# Designing a minibinder for an AlpA family phage regulatory protein from Methylobacterium

Target sequence: MSRLAHLNPDLARRCVLGTKDAAAFIGLSVPTLRRMKDRNSIPAPIRLSERRLGWRIGDLSDWLDGRAEGLDWDAVLASRANSNNRNA

Starting binder: GAEEFKRQMEEVLRKIRERAERMIKEGVSEEELKGAFDMARVGAFALHLQALRGASEEEARRIKRIQQEFLREHSRLQAEFLRRLREAKAAQ

This is the structural model for those sequences.
């Protein structure tokens, strides 16, 4: 069982997936994920080590949600900023 | 295998639909509803990794197709329930 099944939602969103798992999580091939990364059409990766990249599950989830609504990644980021600012 | 994985994905979708129906009636925030759908997606991904263990190349292709279908249906359901939540709150 993946350790992801033991986390609450906030902690699960912070988990970082490597390239292979990130592609699998959003339903893309690795070559497609890399092309989209190079075009800045997906969340920017985090450098995990000299030769390894990662993506936060929360960012990948938000990206998937945005695509379902026809939003590009920049629009998703703007939406998240507005949501955080509406707390009263 | 792939058949078991497909049944698991159908069950995840059924469960999140039932939970989302209750959440709409309770008037939860959009953030709470999205969180529930996020956890369903995380759970499905864990099952996806488990299903790939020991899978042949042919089986893995079937599993990948099932995962892609799940992601499409999950997105459709989440969008549907978010619209319904917004409509319910606007009627207040």
């Amino acid at each position: 069982m993946s350790r992801l099944a033991h986390l609450n939602p906030d902690l699960a969103r912070r988990c970082v997936l490597g390239t292979k798992d990130a592609a699998a999580f959003i339903g893309l091939s690795v070559p497609t994920l890399r092309r989209m990364k190079d075009r800045n059409s997906i969340p920017a990766p985090i450098r995990l080590s000299e030769r390894r990249l990662g993506w936060r599950i929360g960012d990948l989830s938000d990206w998937l949600d945005g695509r379902a609504e026809g939003l590009d990644w920049d629009a998703v980021l703007a939406s998240r900023a507005n949501s955080n600012n509406r707390n009263a | 295998g792939a058949e078991e994985f497909k049944r698991q994905m159908e069950e995840v979708l059924r469960k999140i639909r039932e939970r989302a129906e209750r959440m709409i009636k309770e008037g939860v925030s959009e953030e709470e509803l999205k969180g529930a759908f996020d956890m369903a997606r995380v759970g499905a991904f864990a099952l996806h990794l488990q299903a790939l263990r020991g899978a042949s190349e042919e089986e893995a292709r079937r599993i990948k197709r099932i995962q892609q279908e799940f992601l499409r249906e999950h997105s459709r359901l989440q969008a549907e329930f978010l619209r319904r939540l917004r409509e319910a709150k606007a009627a207040q």

All the structures and outcomes described here are predicted by computation, and none has been measured in an experiment.

## Around the target's Asp21, Phe25 and Ile26

Q: Against the incumbent (the best binder so far, initially the starting one), is the variant with Leu71Lys and Leu82Ile a gain, a loss or neutral?

A: A large predicted loss, with no reliable bound structure. In the incumbent, Leu71 on binder helix 3 rests against the target's Ile26, while Leu82 makes no lasting contact. Putting a charge against a hydrophobic side chain is the likelier problem, though the edits are not tested separately.

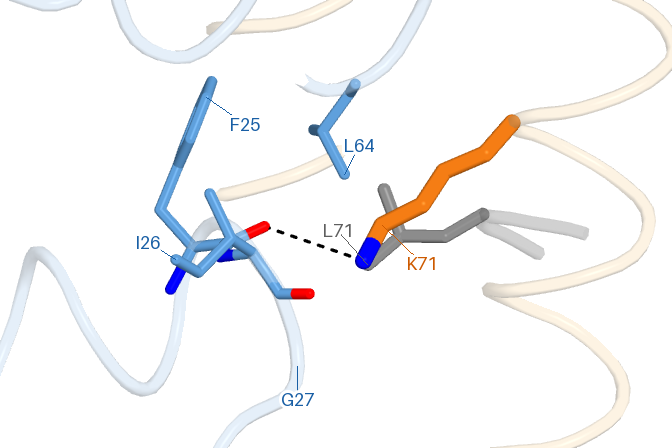
The binder's Leu71Lys near the target's Phe25, Ile26, Gly27 and Leu64, with the old side chain gray, the new one orange and target residues blue. The close-ups each come from a single predicted structure, whose polar contacts are dashed; some don't hold up in repeat predictions, and the text doesn't count them.

Q: Do Phe45Tyr and Gln78Glu cost us anything in binding?

A: Yes, much of the predicted binding is lost, and the binder cannot be placed with confidence. Phe45 on binder helix 2 nestles among the target's Leu17, Asp21, Ala24 and Phe25, where an added hydroxyl may fit poorly. Gln78 on helix 3 hydrogen-bonds to the target's Asp65, which could repel a glutamate.

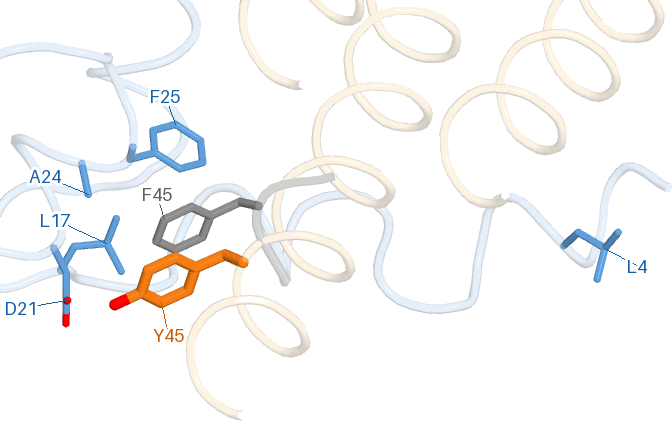
The binder's Phe45Tyr among the target's Leu4, Leu17, Asp21, Ala24 and Phe25.

Q: How would binding shift if the binder took on Leu49Lys and Ser75Ala?

A: It is predicted to strengthen, and this variant becomes the incumbent. Leu49 on helix 2 only grazes the target's Asp21, whereas lysine forms a salt bridge with it and also lies against the target's Met1. On helix 3, Ser75 brushes the target's Leu64 and Ala68, and alanine brushes only Ala68. The charge pair may help, as may alanine's preference for helices.

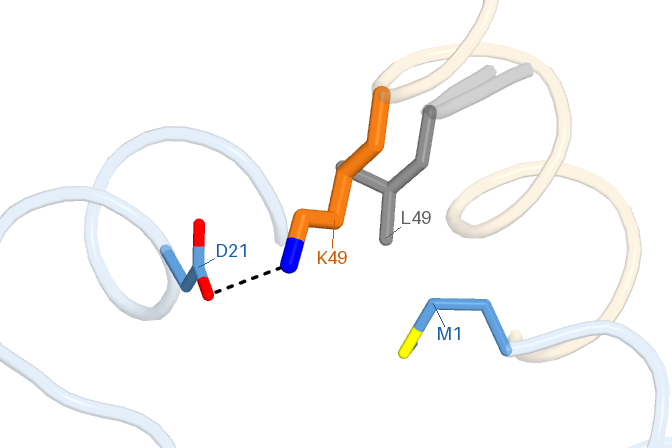
The binder's Leu49Lys beside the target's Met1 and Asp21.

Q: What's the likely effect of Arg41Tyr with Ala46Met, both on helix 2?

A: Likely a large loss in binding, with no convincing complex predicted. The binder's Arg41 lies along the target's Phe25, Ser61 and Leu64 and forms a salt bridge with Asp65, which tyrosine cannot do. Ala46 sits against the target's Met1, where methionine would need more room. Either edit could be responsible.

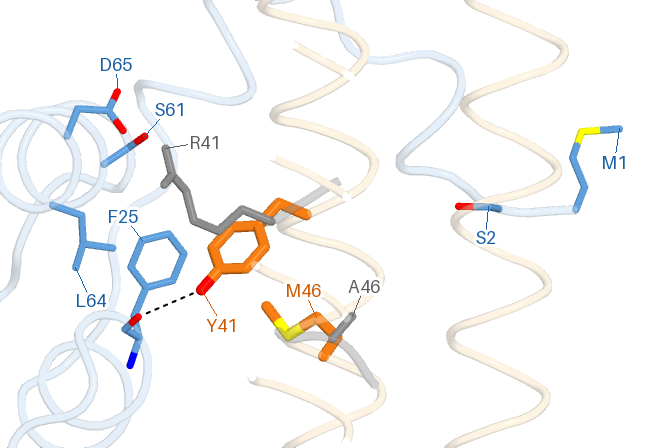
The binder's Arg41Tyr and Ala46Met with the target's Met1, Ser2, Phe25, Ser61, Leu64 and Asp65.

Q: Do Arg41Met and Val42Tyr give better affinity than the incumbent has?

A: No, predicted affinity is far poorer, and the binding mode is uncertain. Methionine keeps a long, greasy chain at binder position 41 but has no charge to offer the target's Asp65. Next door, tyrosine may be too bulky for the spot where Val42 meets the target's Leu4.

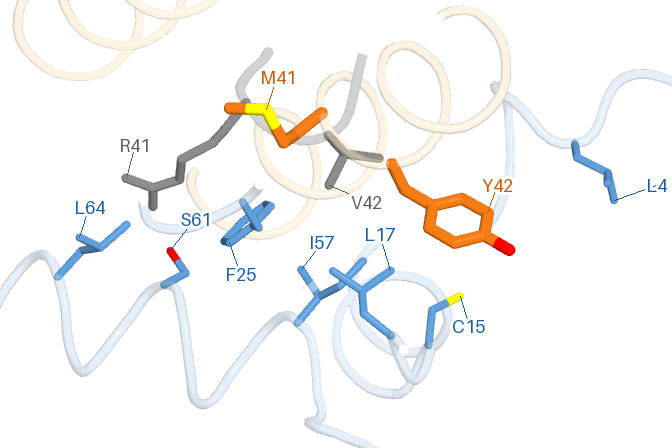
The binder's Val42Tyr and Arg41Met near the target's Leu4, Cys15, Leu17, Phe25, Ile57, Ser61 and Leu64.

## Near the target's Arg13, Asp65 and Glu69

Q: Is the variant with Asp38Leu and Ala79Lys a gain, a loss or neutral?

A: A large predicted gain, making it the new incumbent. Asp38 on binder helix 2 forms a salt bridge with the target's Arg13 but also sits near the like-charged Asp65. Leucine instead packs against the target's Pro9 and Arg13. On helix 3, Lys79 just reaches the target's Ala68, where Ala79 had no regular partner.

Elsewhere, the binder's Arg41 gains a hydrogen bond to the target's Ser61, while its Glu31 comes near the target's similarly charged Asp10. Replacing a conflicted charge with nonpolar packing plausibly explains the gain, though Lys79 may contribute.

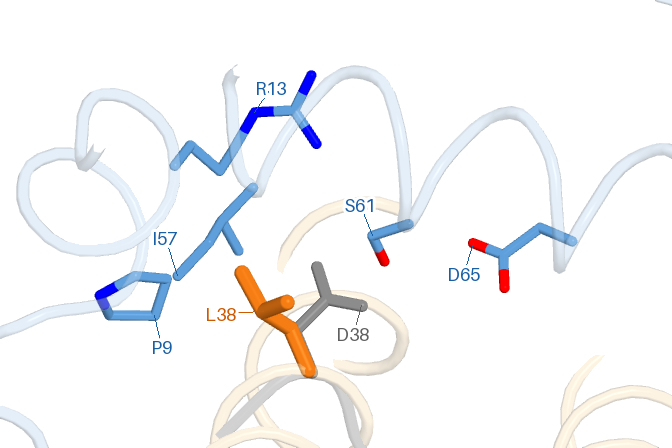
The binder's Asp38Leu with the target's Pro9, Arg13, Ile57, Ser61 and Asp65.

Q: Do Leu82Asp and Arg86Phe, late in helix 3, cost us anything?

A: No, predicted binding roughly holds, and the incumbent stays. Neither original residue has a steady partner, nor does Phe86, though Asp82 approaches the target's negative Glu69. The binder's Lys34 pairs with the target's Asp62 but nears the positive Arg13. Both the Glu31–Asp10 repulsion and the Gln78–Asp65 hydrogen bond between binder and target disappear. These changes may be minor, or may cancel.

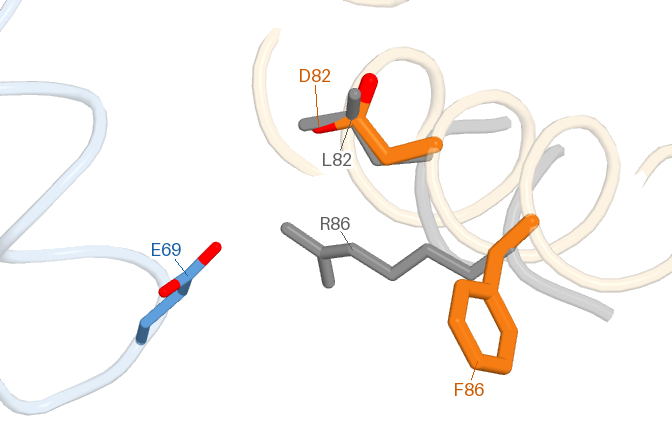
The binder's Leu82Asp and Arg86Phe with the target's Glu69.

Q: How would binding shift with Leu38Lys and Lys79Ile?

A: It is expected to weaken greatly, and no dependable pose emerges. Lysine would put a positive charge where the binder's Leu38 packs against the target's Pro9 and positive Arg13. That seems more damaging than changing Lys79, which only skims the target's Ala68, but the pair cannot settle the matter.

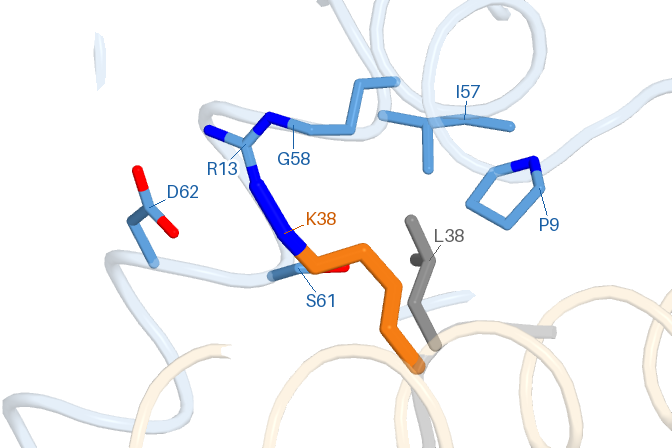
The binder's Leu38Lys near the target's Pro9, Arg13, Ile57, Gly58, Ser61 and Asp62.

Q: What's the likely effect of Lys49Leu with Lys79Arg?

A: Likely no real change in predicted binding, so the incumbent is kept. Returning binder position 49 to leucine gives up the salt bridge with the target's Asp21. Arg79, meanwhile, packs against the target's Ala68 and Glu69 and hydrogen-bonds to the Ala68 backbone. Either the new contacts offset the lost bridge, or neither matters much.

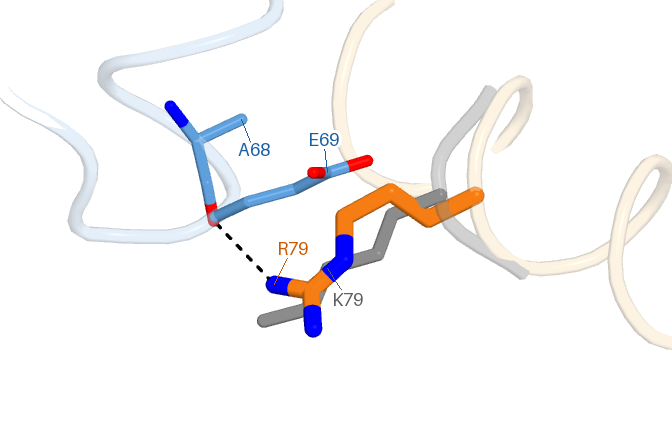
The binder's Lys79Arg beside the target's Ala68 and Glu69.

Q: Do Gln68Phe and Gln78Asp, both on helix 3, give better affinity than the incumbent has?

A: No, predicted affinity is poorer. The binder's Gln68 lightly touches the target's Gly27, and phenylalanine finds no lasting contact. Asp78 trades a hydrogen bond to the target's Asp65 for a meeting of like charges, a plausible cause of the decline. New packing of the binder's Met39 and Phe45 against the target's Ala5 and Met1, respectively, does not compensate.

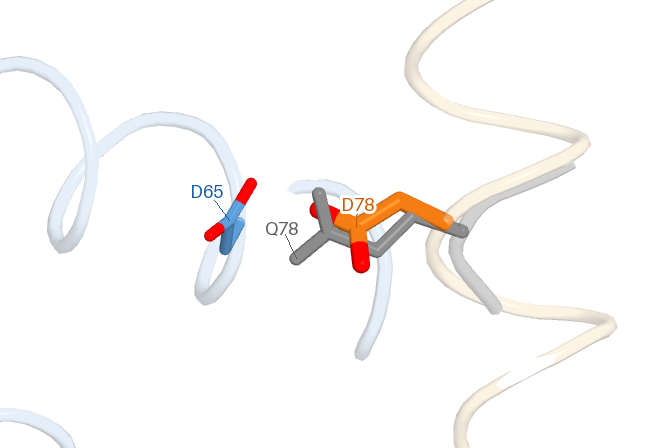
The binder's Gln78Asp beside the target's Asp65.

## The faces of binder helices 2 and 3

Q: Is the variant with Leu38Lys and Arg41Glu a gain, a loss or neutral?

A: A large predicted loss, with no trustworthy complex. The binder's Arg41 packs against the target's Phe25 and Leu64, hydrogen-bonds to Ser61 and pairs with Asp65. Glutamate reverses its charge, while Lys38 again brings a positive group toward the target's Arg13. Both edits probably invite repulsion.

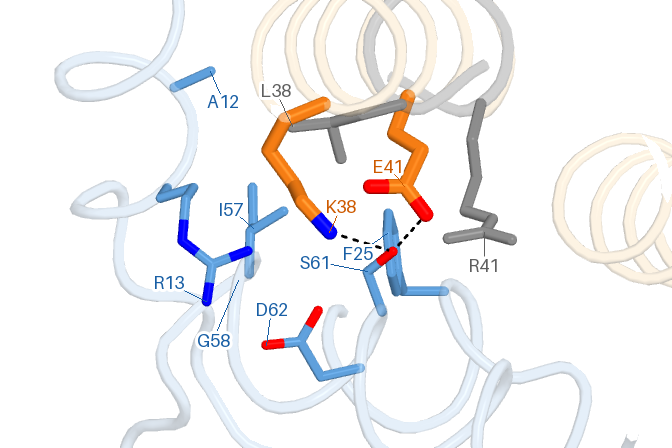
The binder's Leu38Lys and Arg41Glu with the target's Ala12, Arg13, Phe25, Ile57, Gly58, Ser61 and Asp62.

Q: Do Leu38Val and Arg41Met cost us anything?

A: Yes, a great deal of predicted binding. The shorter Val38 loses the target's Pro9 and only grazes Arg13 and Ser61. Met41 still lies on the target's Phe25 but gives up Leu64, the Ser61 hydrogen bond and the Asp65 salt bridge. Hydrophobic character alone seems insufficient for this pair of positions, where reach and polar partners probably count too.

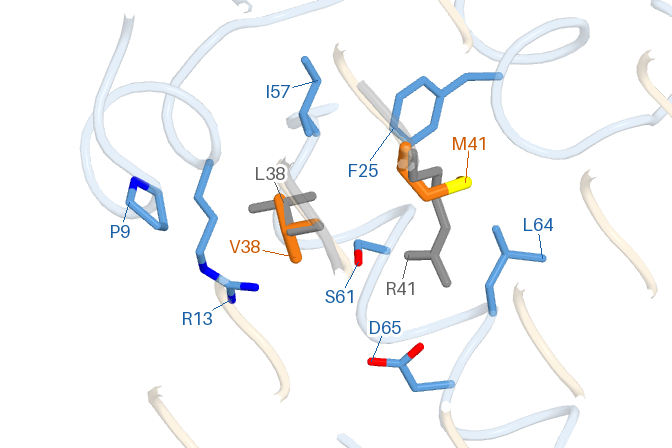
The binder's Arg41Met and Leu38Val near the target's Pro9, Arg13, Phe25, Ile57, Ser61, Leu64 and Asp65.

Q: How would binding shift with Phe45Arg and Gln78Tyr?

A: It is predicted to weaken sharply, leaving the binder's position uncertain. Arginine could in principle pair with the target's Asp21, but it removes the ring that also covers Leu17, Ala24 and Phe25. Tyrosine is much larger than the Gln78 that bonds to the target's Asp65. Both variants that replace Phe45 also change Gln78, so their roles remain entangled.

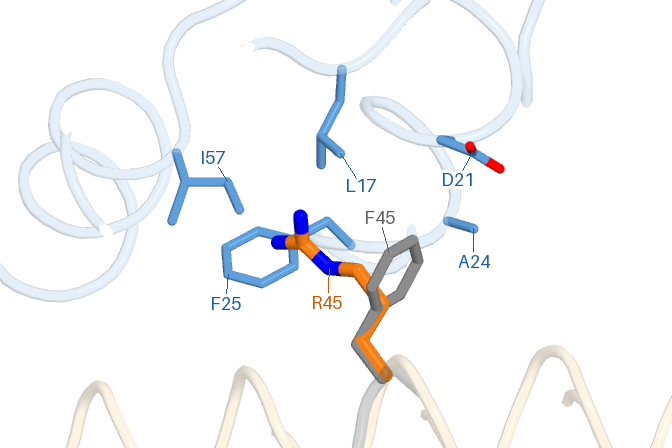
The binder's Phe45Arg, overlaid on the earlier design's pose, with the target's Leu17, Asp21, Ala24, Phe25 and Ile57.

Q: What's the likely effect of Lys49Phe with Gln78Lys?

A: Likely a large loss in predicted binding. Phe49 gives up the salt bridge with the target's Asp21 and scarcely touches it, while Lys78 turns a hydrogen bond with the target's Asp65 into a salt bridge. The contacts do not explain so large a drop, since the earlier variant restoring Leu49 loses the same bridge and holds level.

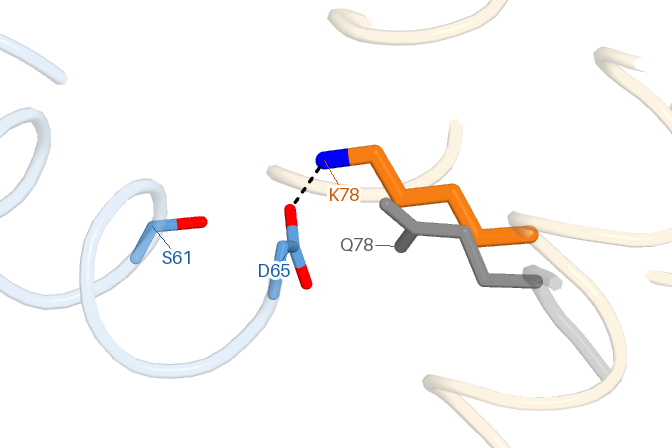
The binder's Gln78Lys beside the target's Ser61 and Asp65.

Q: Do Leu38His and Val42Ala give better affinity than the incumbent has?

A: No, predicted affinity is much poorer. His38 leaves the target's Pro9 and Arg13 to lie against Ser61 and Asp65, hydrogen-bonding to the latter. Ala42 loses valine's light contacts with the target's Leu4, Phe25 and Ile57. The binder's Met39 picks up the target's His6, and its Glu31 no longer sits near Asp10, but the lost nonpolar packing apparently matters more.

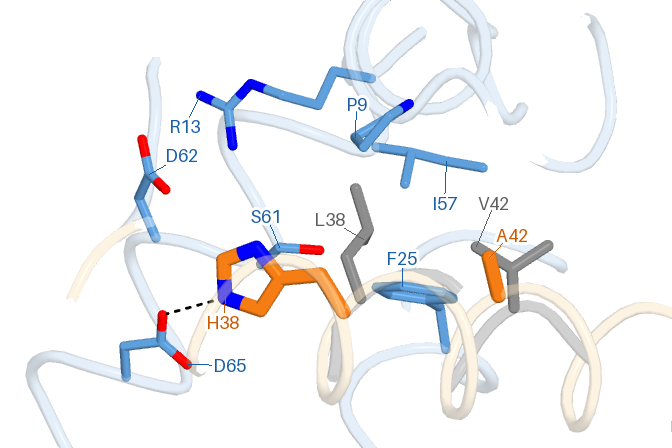
The binder's Leu38His and Val42Ala with the target's Pro9, Arg13, Phe25, Ile57, Ser61, Asp62 and Asp65.

Q: Is the variant with Leu38Thr and Ala75Glu a gain, a loss or neutral?

A: A large predicted loss. Thr38 loses the target's Pro9 and Arg13 and merely brushes Ser61. Glu75 packs against the target's Ala68, the binder's Arg86 forms a salt bridge with the target's Glu69, and the repulsion at Glu31 goes away. Losing leucine's packing may outweigh all this, although adding an acid beside an acidic stretch of the target could also hurt.

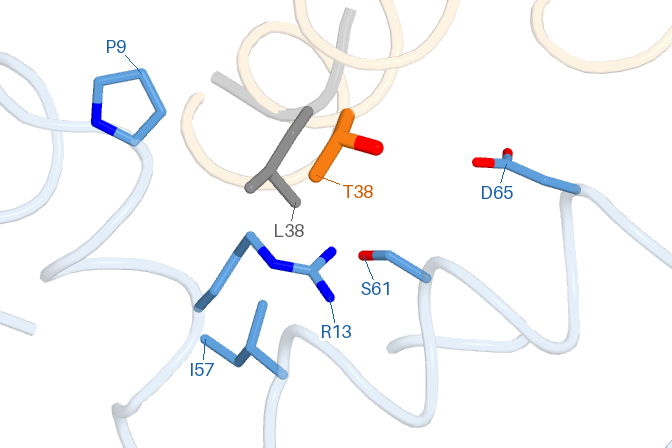
The binder's Leu38Thr near the target's Pro9, Arg13, Ile57, Ser61 and Asp65.

## The target's N-terminal region and Phe25 to Gly27

Q: Do Ala46Ile and Gln67Tyr cost us anything?

A: No, predicted binding improves, and the variant takes over as incumbent. On binder helix 2, Ala46 by now has no consistent contact, whereas isoleucine reaches the target's Ser2 and Ala5. On helix 3, Gln67 hydrogen-bonds to the backbone of the target's Ala24. Tyrosine bonds to the Phe25 backbone instead and also packs against Phe25 and Gly27. Both edits cover more surface, so either may be responsible.

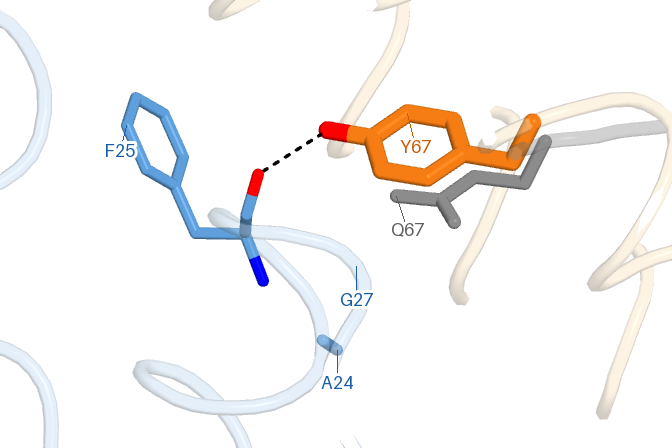
The binder's Gln67Tyr beside the target's Ala24, Phe25 and Gly27.

Q: How would binding shift with Met39Val and Leu71Asp?

A: It is predicted to weaken greatly, so the incumbent stands. Met39 on helix 2 spans the target's Ala5, Pro9 and Ala12, while valine meets Asn8 and Pro9. Asp71 abandons leucine's packing against the target's Ile26 and Leu64 and only skims Phe25 and Gly27. As with Lys71, a charge seems ill suited to this spot.

Neighboring contacts rearrange too. The binder's Leu38 moves from the target's Pro9 to Ala12, and its Val42 meets Leu7. Its Arg41 bonds to the target's Phe25 backbone but loses the Ser61 hydrogen bond and Asp65 salt bridge.

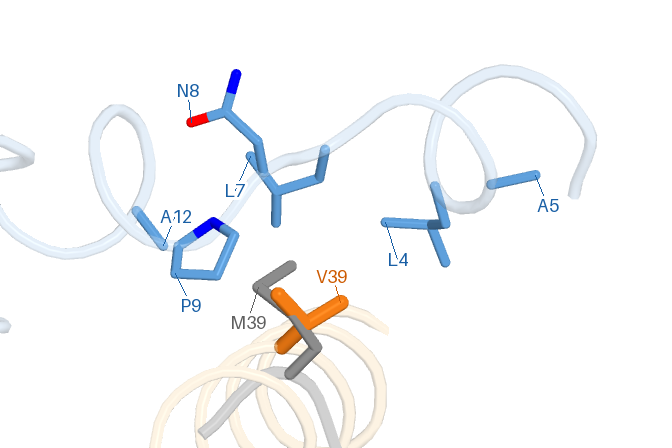
The binder's Met39Val with the target's Leu4, Ala5, Leu7, Asn8, Pro9 and Ala12.

## The interface as a whole

Q: Which design comes out best?

A: The incumbent carrying Leu49Lys, Ser75Ala, Asp38Leu, Ala79Lys, Ala46Ile and Gln67Tyr. It is predicted to bind far better than the starting binder, with a confidently modelled interface.

Final binder: GAEEFKRQMEEVLRKIRERAERMIKEGVSEEELKGAFLMARVGAFILHKQALRGASEEEARRIKRIYQEFLREHARLQKEFLRRLREAKAAQ

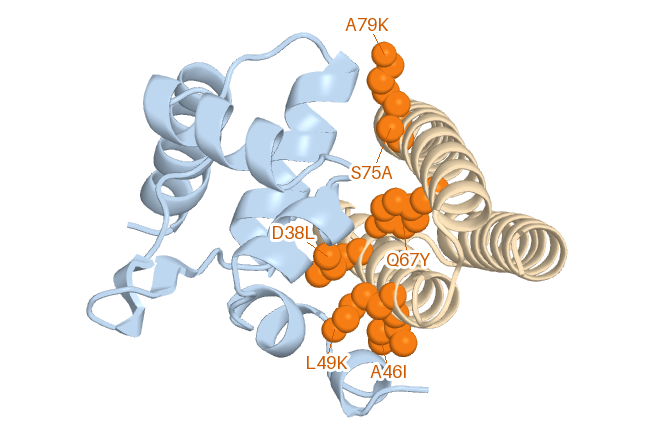
The whole final complex, with the target pale blue, the binder pale orange and side chains that differ from the start as orange spheres.

Q: What does this target want from a binder?

A: Since the edits come in pairs, preferences at single positions are inferences. On binder helix 2, the predictions favor leucine at 38 against the target's Pro9 and Arg13, and phenylalanine at 45 over Leu17, Asp21, Ala24 and Phe25. Nonpolar Met39, Val42 and Ile46 cover the target's N-terminal region. Position 41 appears to need arginine, which combines packing on the target's Phe25 and Leu64 with polar bonds to Ser61 and Asp65. Lysine at 49 suits the target's Asp21 but may be dispensable.

On helix 3, the predictions favor tyrosine at 67 against the target's Phe25 and Gly27, leucine at 71 against Ile26 and Leu64, and neutral glutamine at 78 beside Asp65. Alanine at 75 and lysine or arginine at 79 fit the edge, while 82 and 86 seem tolerant.

The predictions argue against short, polar or charged side chains at 38, any charge at 71, acids facing the target's Asp65, and replacing Arg41 or Phe45. They also suggest that a new salt bridge or hydrogen bond is a poor trade for well-fitted nonpolar packing.